Scientist: The surface this antibody Fv covers is the active-site face of thioredoxin, with its exposed tryptophan and a neighbouring acidic loop.

The target sequence is: MALEITDSNFDEVVLKADKPVLIDFWAEWCGPCRMVGPVVEELAKDYEGKAVVGKVNVDENPEISVRYGIRNIPALLFFKNGEIVDKQIGAVPKSVLNEKLEKQLG

The starting design is: VH: QVQLQESGPGLVKPSQTLSLTCSFSGFSISGSGVIVGWIRQPSGKGLEWLAHINYKGYTRYNPSLKSRLTISKDTSKNQVSLKITSVTAADTAVYFCARINSEKPVIDSWGQGTLVTVSS VL: DIQMTQSTSSLSASVGDRVTITCRASQSILGNLNWYQQKPGKAVKLLIYWANKLQSGVPSRFSGSGSGTDYTLTISSLQQEDFATYFCQQFYGLPLTFGQGTKLEIK

Co-folded model of the target and the binder:
């Protein structure tokens, strides 16, 4: 299951993670976010123990959204060692996200 | 049965603040995933989304009008309100209140609309 | 902003006709497209969501299709009560935007 990431836990869960992190930025009003959400949940299960997979609701968490300049959603940010290493804007097939996440494992 | 009803002043003078209220029944603004918003239609023109507020109180505004708009909710009265400051003739329109069902998402219920005319 | 274009502003047809109304988005919206019916003096009514899914209570003569940038609403056998303005709306991003509308006049 994808972790709920908030302004209060972001540093601990994402920036200090010892594994690659994938974060899905979403909101209730966003149609294409509803397409991506289930894919992100599948990836959370597939990468259990290998990567951290989480979600940020941009309406509820303005500090993270401002910090990373999130203007268009869905936005998927890939972190490694506290740094952004890849980004995907917009809804894409699972295979695209899978490829990007696999790249960070190796 | 879901119903939304707009209430407004009918006539507003230029430079004043336009205040609108949406009263609704058959659902609560506190219901999970509920979003209520405002859409307007100038005579003979297309529809324009203005703003919405969700069940947790988070708001979004049309950037073209953002500095002039305020949306708020009153959970105890089951109402949502919109204010538009510094109105001009361009703000003359029928104003609709609408419910967005975030599960789909869709606008699944609309009020009948209320005409607001901005005129001296 | 994502602009929604309905190239036909009005259209005349007879009861029983098959009618097609088109809508084009300025970028791909991946099926995030709804259709609404507006009649004078009545609340706007949702017909189709996610490009092709029929809203509960809407007659089966209404259908939607399309993908990417191009979408259509079809009424398979026009009825007298179908006189209205029809508009598309995208839920791909904010601001939510609508087509200009197509007024269907029954002759």
């Amino acid at each position: 299951m994808a972790l709920e990431i908030t302004d209060s836990n972001f540093d601990e869960v994402v920036l200090k993670a010892d594994k690659p992190v994938l974060i899905d930025f979403w909101a209730e009003w966003c149609g294409p976010c509803r397409m991506v959400g289930p894919v992100v949940e599948e990836l959370a299960k597939d990468y259990e123990g290998k990567a951290v997979v989480g979600k940020v609701n941009v309406d509820e968490n303005p500090e993270i959204s401002v910090r990373y300049g999130i203007r268009n959603i869905p936005a998927l940010l890939f972190f490694k060692n506290g740094e952004i290493v890849d980004k995907q804007i917009g809804a894409v097939p699972k295979s695209v996200l899978n490829e990007k996440l696999e790249k960070q494992l190796g | 049965q879901v119903q939304l009803q707009e209430s407004g002043p009918g006539l507003v003078k230029p430079s004043q603040t336009l205040s609108l209220t949406c009263s609704f029944s058959g659902f609560s603004i506190s219901g999970s995933g509920v979003i209520v918003g405002w859409i307007r239609q100038p005579s003979g023109k297309g529809l324009e989304w203005l703003a919405h507020i969700n069940y947790k109180g988070y708001t979004r505004y049309n950037p073209s009008l953002k500095s002039r708009l305020t949306i708020s909710k009153d959970t105890s009265k089951n109402q949502v309100s919109l204010k538009i400051t510094s109105v001009t003739a361009a703000d003359t329109a029928v104003y609709f209140c609408a419910r967005i069902n975030s599960e789909k998402p869709v606008i699944d219920s609309w009020g009948q609309g209320t005409l607001v005319t901005v005129s001296s | 902003d994502i602009q929604m274009t309905q190239s036909t502003s009005s259209l005349s047809a007879s009861v029983g006709d098959r009618v097609t109304i088109t809508c084009r988005a300025s970028q791909s919206i991946l099926g995030n497209l709804n259709w609404y019916q507006q009649k004078p003096g009545k609340a706007v009514k949702l017909l189709i969501y996610w490009a092709n899914k029929l809203q509960s209570g809407v007659p089966s003569r209404f259908s939607g299709s399309g993908s990417g940038t191009d979408y259509t609403l079809t009424i398979s056998s026009l009825q007298q009560e179908d006189f209205a303005t029809y508009f598309c709306q995208q839920f791909y991003g904010l601001p939510l935007t609508f087509g200009q509308g197509t007024k269907l006049e029954i002759k």

How do they meet?

Colleague: Both the structures and the binding changes are computed rather than measured, with each outcome reflecting how a prediction model scores the interface. Numbering is sequential along each chain, and residues without VH or VL belong to the target. VH H52 and VL L94 lie against W29, while VH K56 and VH R60 form salt bridges with E60 and D59. This design is our first reference, the best so far, on which each candidate builds.

Scientist: What about Y to R at VH position 58, with Y to D at VL position 92?

Colleague: VH Y58 rests on D59 and E60, and VL Y92 on P32. The candidate ranks far worse. No reliable pose emerges, perhaps because charged groups replace two aromatic packing surfaces.

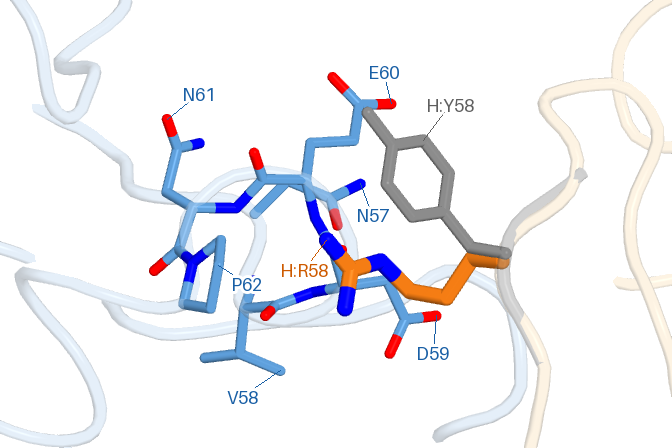
Y to R at VH position 58, overlaid on the earlier pose, with the old side chain gray, the new orange, and target residues including D59 and E60 blue. Throughout, dashed lines are the polar contacts of just the one model drawn; the text counts only contacts that most of the models share.

Scientist: And I to V at VH position 35, Y to W at VH position 55, and L to I at VL position 94?

Colleague: VH I35 grazes E28 and W29, VH Y55 grazes E28, and VL L94 contacts W29. Predicted affinity falls sharply. Without a dependable pose, I can only suspect that this patch is sensitive to shape.

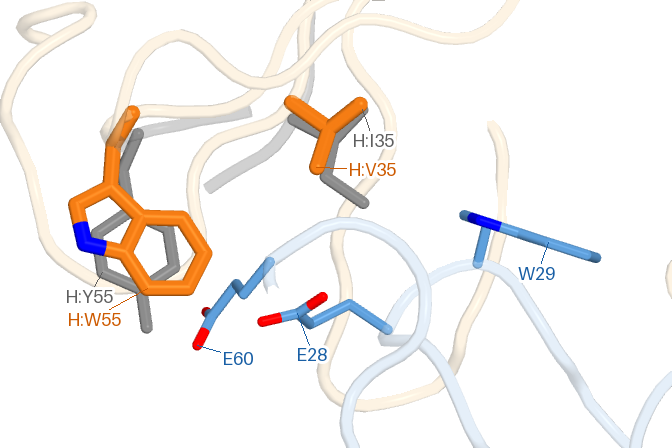
Y to W at VH position 55 and I to V at VH position 35, near E28, W29 and E60.

Scientist: What does F to Q at VL position 91 do?

Colleague: VL F91 shares a backbone hydrogen bond with G31. The substitution is predicted to be advantageous and enters the reference. Glutamine keeps that bond and adds one to the W29 backbone, a plausible reason for the gain. VH packing around E28, W29 and C30 grows, though a hydrogen bond to R34 and a contact with M35 go.

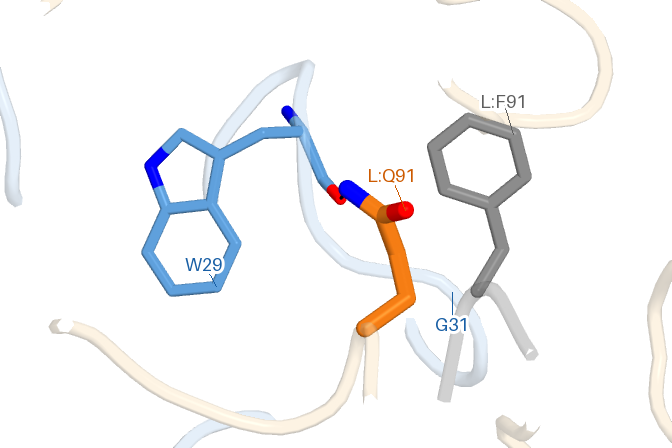
F to Q at VL position 91, beside W29 and G31.

Scientist: How about P to I at VH position 105?

Colleague: This CDR-H3 proline nestles against W29, C30, G31 and R34. Isoleucine ranks worse. It loses G31, and VH S102 leaves E28, although VL N32 gains a hydrogen bond to R34. The extra bulk may displace the loop.

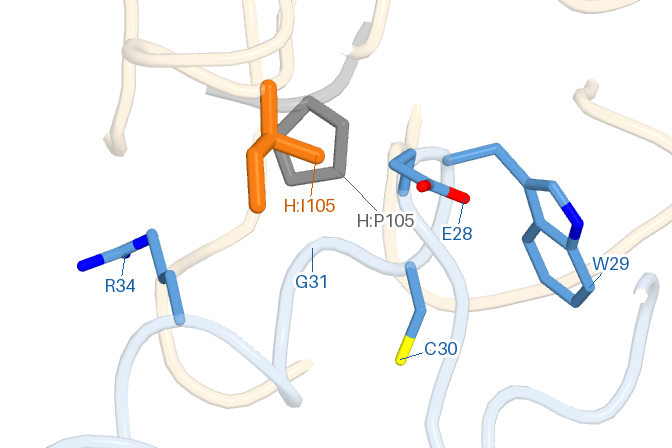
P to I at VH position 105, with W29, C30, G31 and R34.

Scientist: Take S to D at VH position 102, W to S at VL position 50, and L to P at VL position 96.

Colleague: VH S102 touches E28 and VL W50 touches R34, while VL L96 has no stable partner. Together they are expected to hurt badly, and the pose is uncertain. Repulsion from E28, lost aromatic packing or a distorted loop could each contribute.

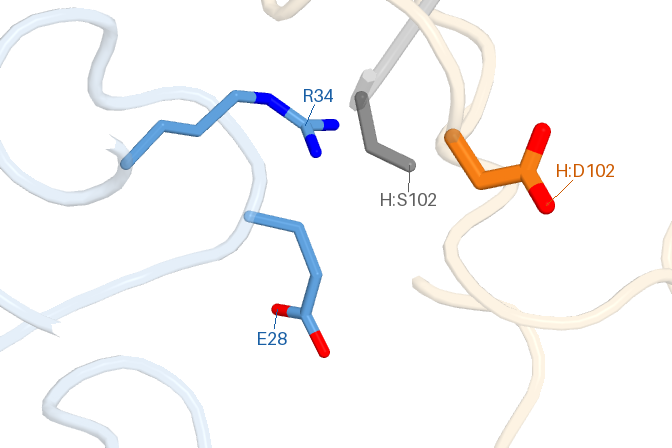
S to D at VH position 102, near E28 and R34.

Scientist: And Q to D at VL position 91?

Colleague: The glutamine bonds to the backbones of W29 and G31. Aspartate is far inferior by the score, with no trustworthy pose. Its shorter, charged side chain cannot donate a hydrogen bond, which probably matters here.

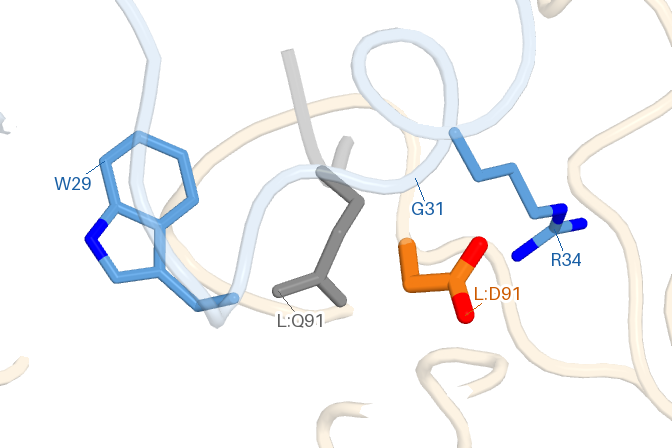
Q to D at VL position 91, with W29, G31 and R34.

Scientist: What of R to E at VH position 60, plus N to I at VL position 32?

Colleague: VH R60 pairs with D59, and VL N32 lies on G31 and P32. Predicted affinity falls steeply. Isoleucine keeps those contacts and adds M35, but glutamate puts negative charge beside D59, the likelier problem.

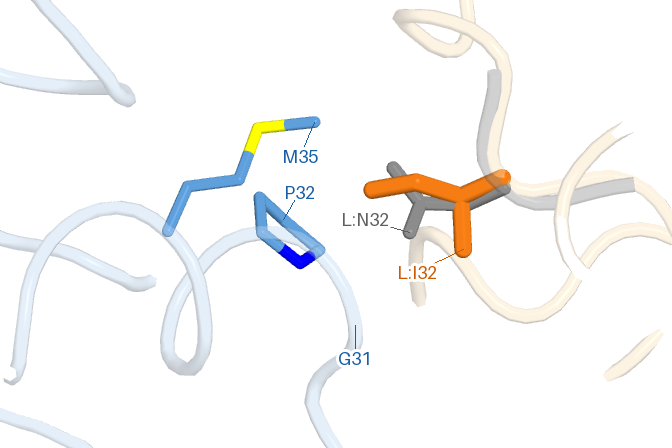
N to I at VL position 32, near G31, P32 and M35, with the old binder overlaid on the new pose.

Scientist: Suppose it is R to K at VH position 60, with W to Y at VL position 50?

Colleague: The arginine bridges to D59, and the tryptophan leans on R34. This candidate ranks worse. Lysine preserves the salt bridge, while tyrosine meets M35 instead of R34. Keeping the charge apparently isn't enough, though either substitution could be responsible.

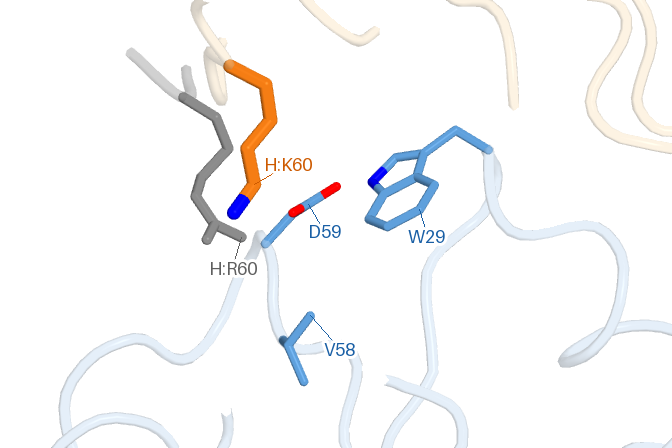
R to K at VH position 60, beside W29, V58 and D59.

Scientist: How do L to R at VL position 30 and G to Y at VL position 93 fare?

Colleague: In this reference VL L30 contacts G90, and VL G93 skims W29. The pair is predicted to be damaging. Arginine bonds to the A91 backbone and tyrosine reaches N72, so the contacts don't explain the drop.

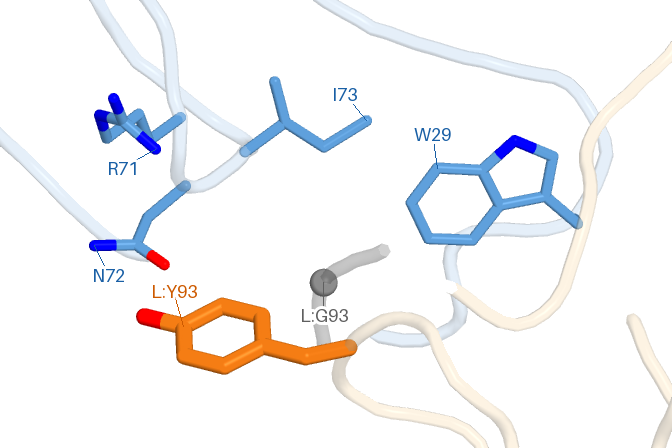
G to Y at VL position 93, with W29, R71, N72 and I73.

Scientist: And P to L at VH position 105?

Colleague: That is the proline against W29, C30, G31 and R34. Leucine ranks far worse. The complex has no convincing pose, suggesting that leucine reaches too far for this space.

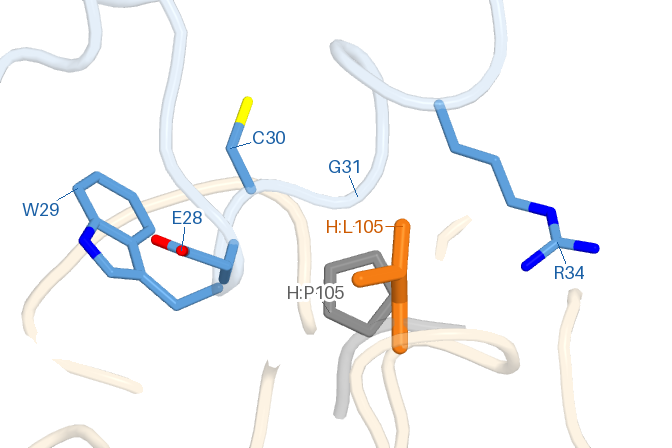
P to L at VH position 105, facing W29, C30, G31 and R34.

Scientist: What about Q to S at VL position 27?

Colleague: The glutamine has no lasting target contact. Serine is predicted to be tolerated, leaving the reference unchanged. It makes none either, which probably explains the level result.

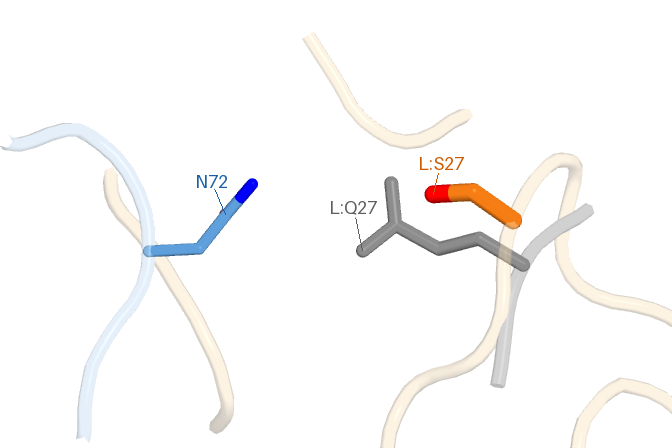
Q to S at VL position 27, with N72.

Scientist: Consider N to T at VH position 54 and P to V at VH position 105.

Colleague: VH N54 brushes E28 and E60, while the proline meets W29, C30, G31 and R34. Predicted affinity rises, and both substitutions join the reference. Threonine brushes D59, and valine retains the proline's partners. VH Y55 now hydrogen-bonds to E28 and VH R60 contacts W29, though VL Q91 loses its W29 bond. Compact valine may fit well, but the credit cannot be divided.

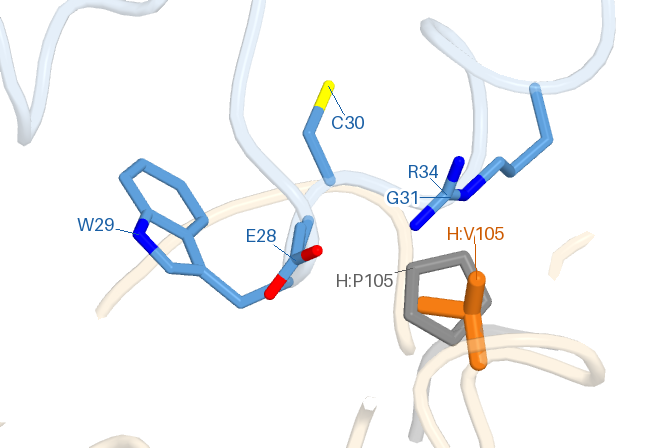
P to V at VH position 105, among W29, C30, G31 and R34.

Scientist: What follows from S to K at VH position 32 and Y to K at VH position 55?

Colleague: VH S32 has no regular partner, while VH Y55 lies against E28 and bonds to it. The candidate ranks about level, so the reference stays. Neither lysine engages the target steadily, suggesting that the tyrosine's bond is dispensable.

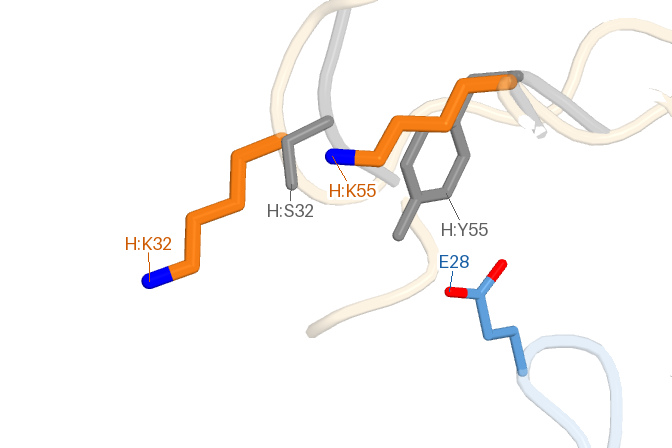
Y to K at VH position 55 and S to K at VH position 32, with E28.

Scientist: And V to L at VH position 105?

Colleague: Valine touches W29, C30, G31 and R34. Leucine is predicted to be severely damaging. It reaches the same residues, but VL W50 loses G31, so I suspect crowding.

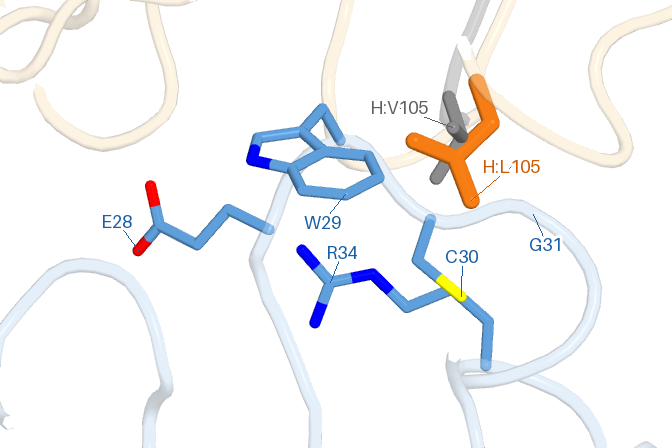
V to L at VH position 105, beside W29, C30, G31 and R34.

Scientist: How about Y to H at VH position 58, L to W at VL position 30, and Q to I at VL position 91?

Colleague: VH Y58 covers D59 and E60, VL L30 meets M35, and VL Q91 shares a backbone bond with G31. The combination ranks far worse. Histidine and isoleucine keep their predecessors' partners, but tryptophan only grazes M35, and VH Y55 leaves E28. Poorer fit is possible, with no single cause isolated.

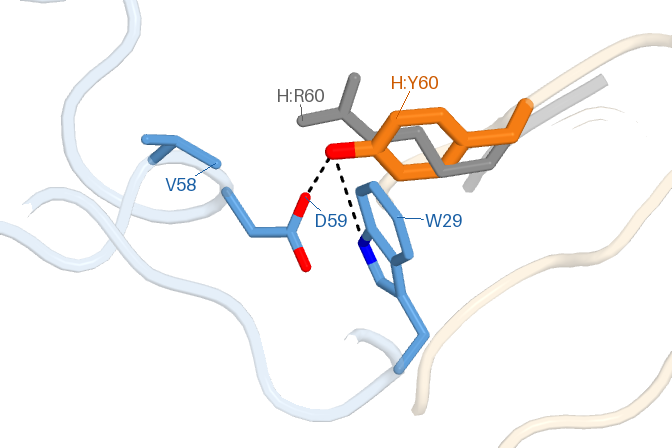
R to Y at VH position 60, with W29, V58 and D59.

Scientist: Before that combination in the order comes Y to S at VH position 55 with R to Y at VH position 60. How does it compare with the same reference?

Colleague: VH Y55 bonds to E28, while VH R60 rests on W29 and pairs with D59. The pair is expected to hurt greatly, and no pose is dependable. Since VH Y55 seems replaceable, losing the arginine is the stronger suspect.

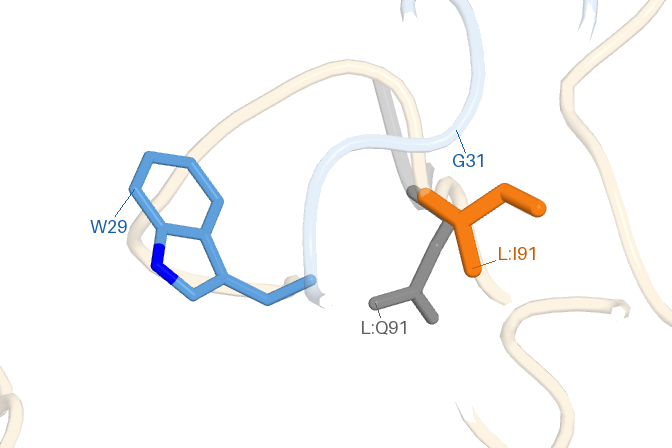
Q to I at VL position 91, from the three-substitution candidate above, near W29 and G31.

Scientist: What about Y to K at position 55, I to T at position 100, and N to D at position 101, all in VH?

Colleague: Only the tyrosine has a steady partner, E28. This candidate is superior by the score and becomes the reference. None of the new residues holds a target contact, and VL W50 loses G31 and M35, so contacts don't explain the gain. An effect on CDR-H3 shape is conceivable.

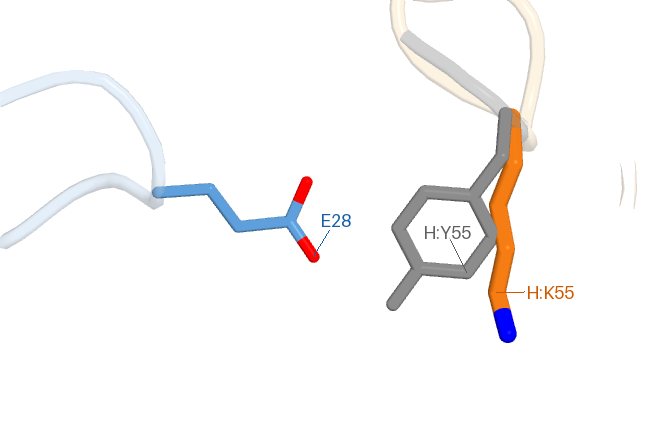
Y to K at VH position 55, with E28.

Scientist: And V to A at VH position 105?

Colleague: Valine still sits against W29, C30, G31 and R34. With alanine, predicted affinity falls a long way. It merely skims E28 through G31, and VH R60 loses W29, although VL Q91 regains its bond there. Alanine probably underfills the space.

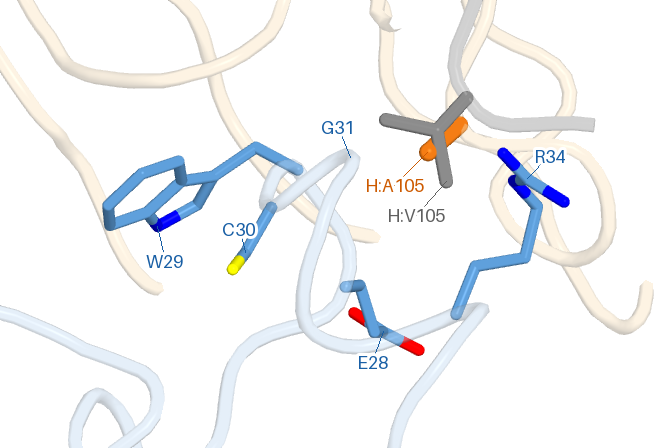
V to A at VH position 105, near E28, W29, C30, G31 and R34.

Scientist: Which design is best overall?

Colleague: The one carrying VL Q91 with VH T54, VH K55, VH T100, VH D101 and VH V105. It ranks far better than the start, with a confidently predicted interface.

Its sequence is: VH: QVQLQESGPGLVKPSQTLSLTCSFSGFSISGSGVIVGWIRQPSGKGLEWLAHITKKGYTRYNPSLKSRLTISKDTSKNQVSLKITSVTAADTAVYFCARTDSEKVVIDSWGQGTLVTVSS VL: DIQMTQSTSSLSASVGDRVTITCRASQSILGNLNWYQQKPGKAVKLLIYWANKLQSGVPSRFSGSGSGTDYTLTISSLQQEDFATYFCQQQYGLPLTFGQGTKLEIK

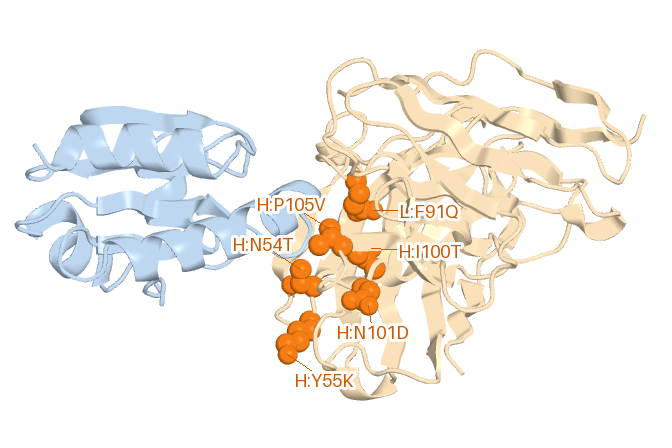
The final complex, with the target pale blue, the binder pale orange, and side chains that differ from the start as orange spheres.

Scientist: So what does this target want from a binder?

Colleague: The predictions favor close packing around W29, supplied by VH I35, VH H52 and VL L94, and a compact hydrophobic residue such as valine at VH position 105. Toward D59 and E60, they favor VH R60 and VH K56 for charge pairing, alongside aromatic VH Y58. Glutamine suits VL position 91 beside G31, while aromatic VL W50 and VL Y92 cover R34 and P32, though the aromatics change only in combinations. They disfavor acids at VL position 91 or facing D59, and alanine, isoleucine or leucine at VH position 105.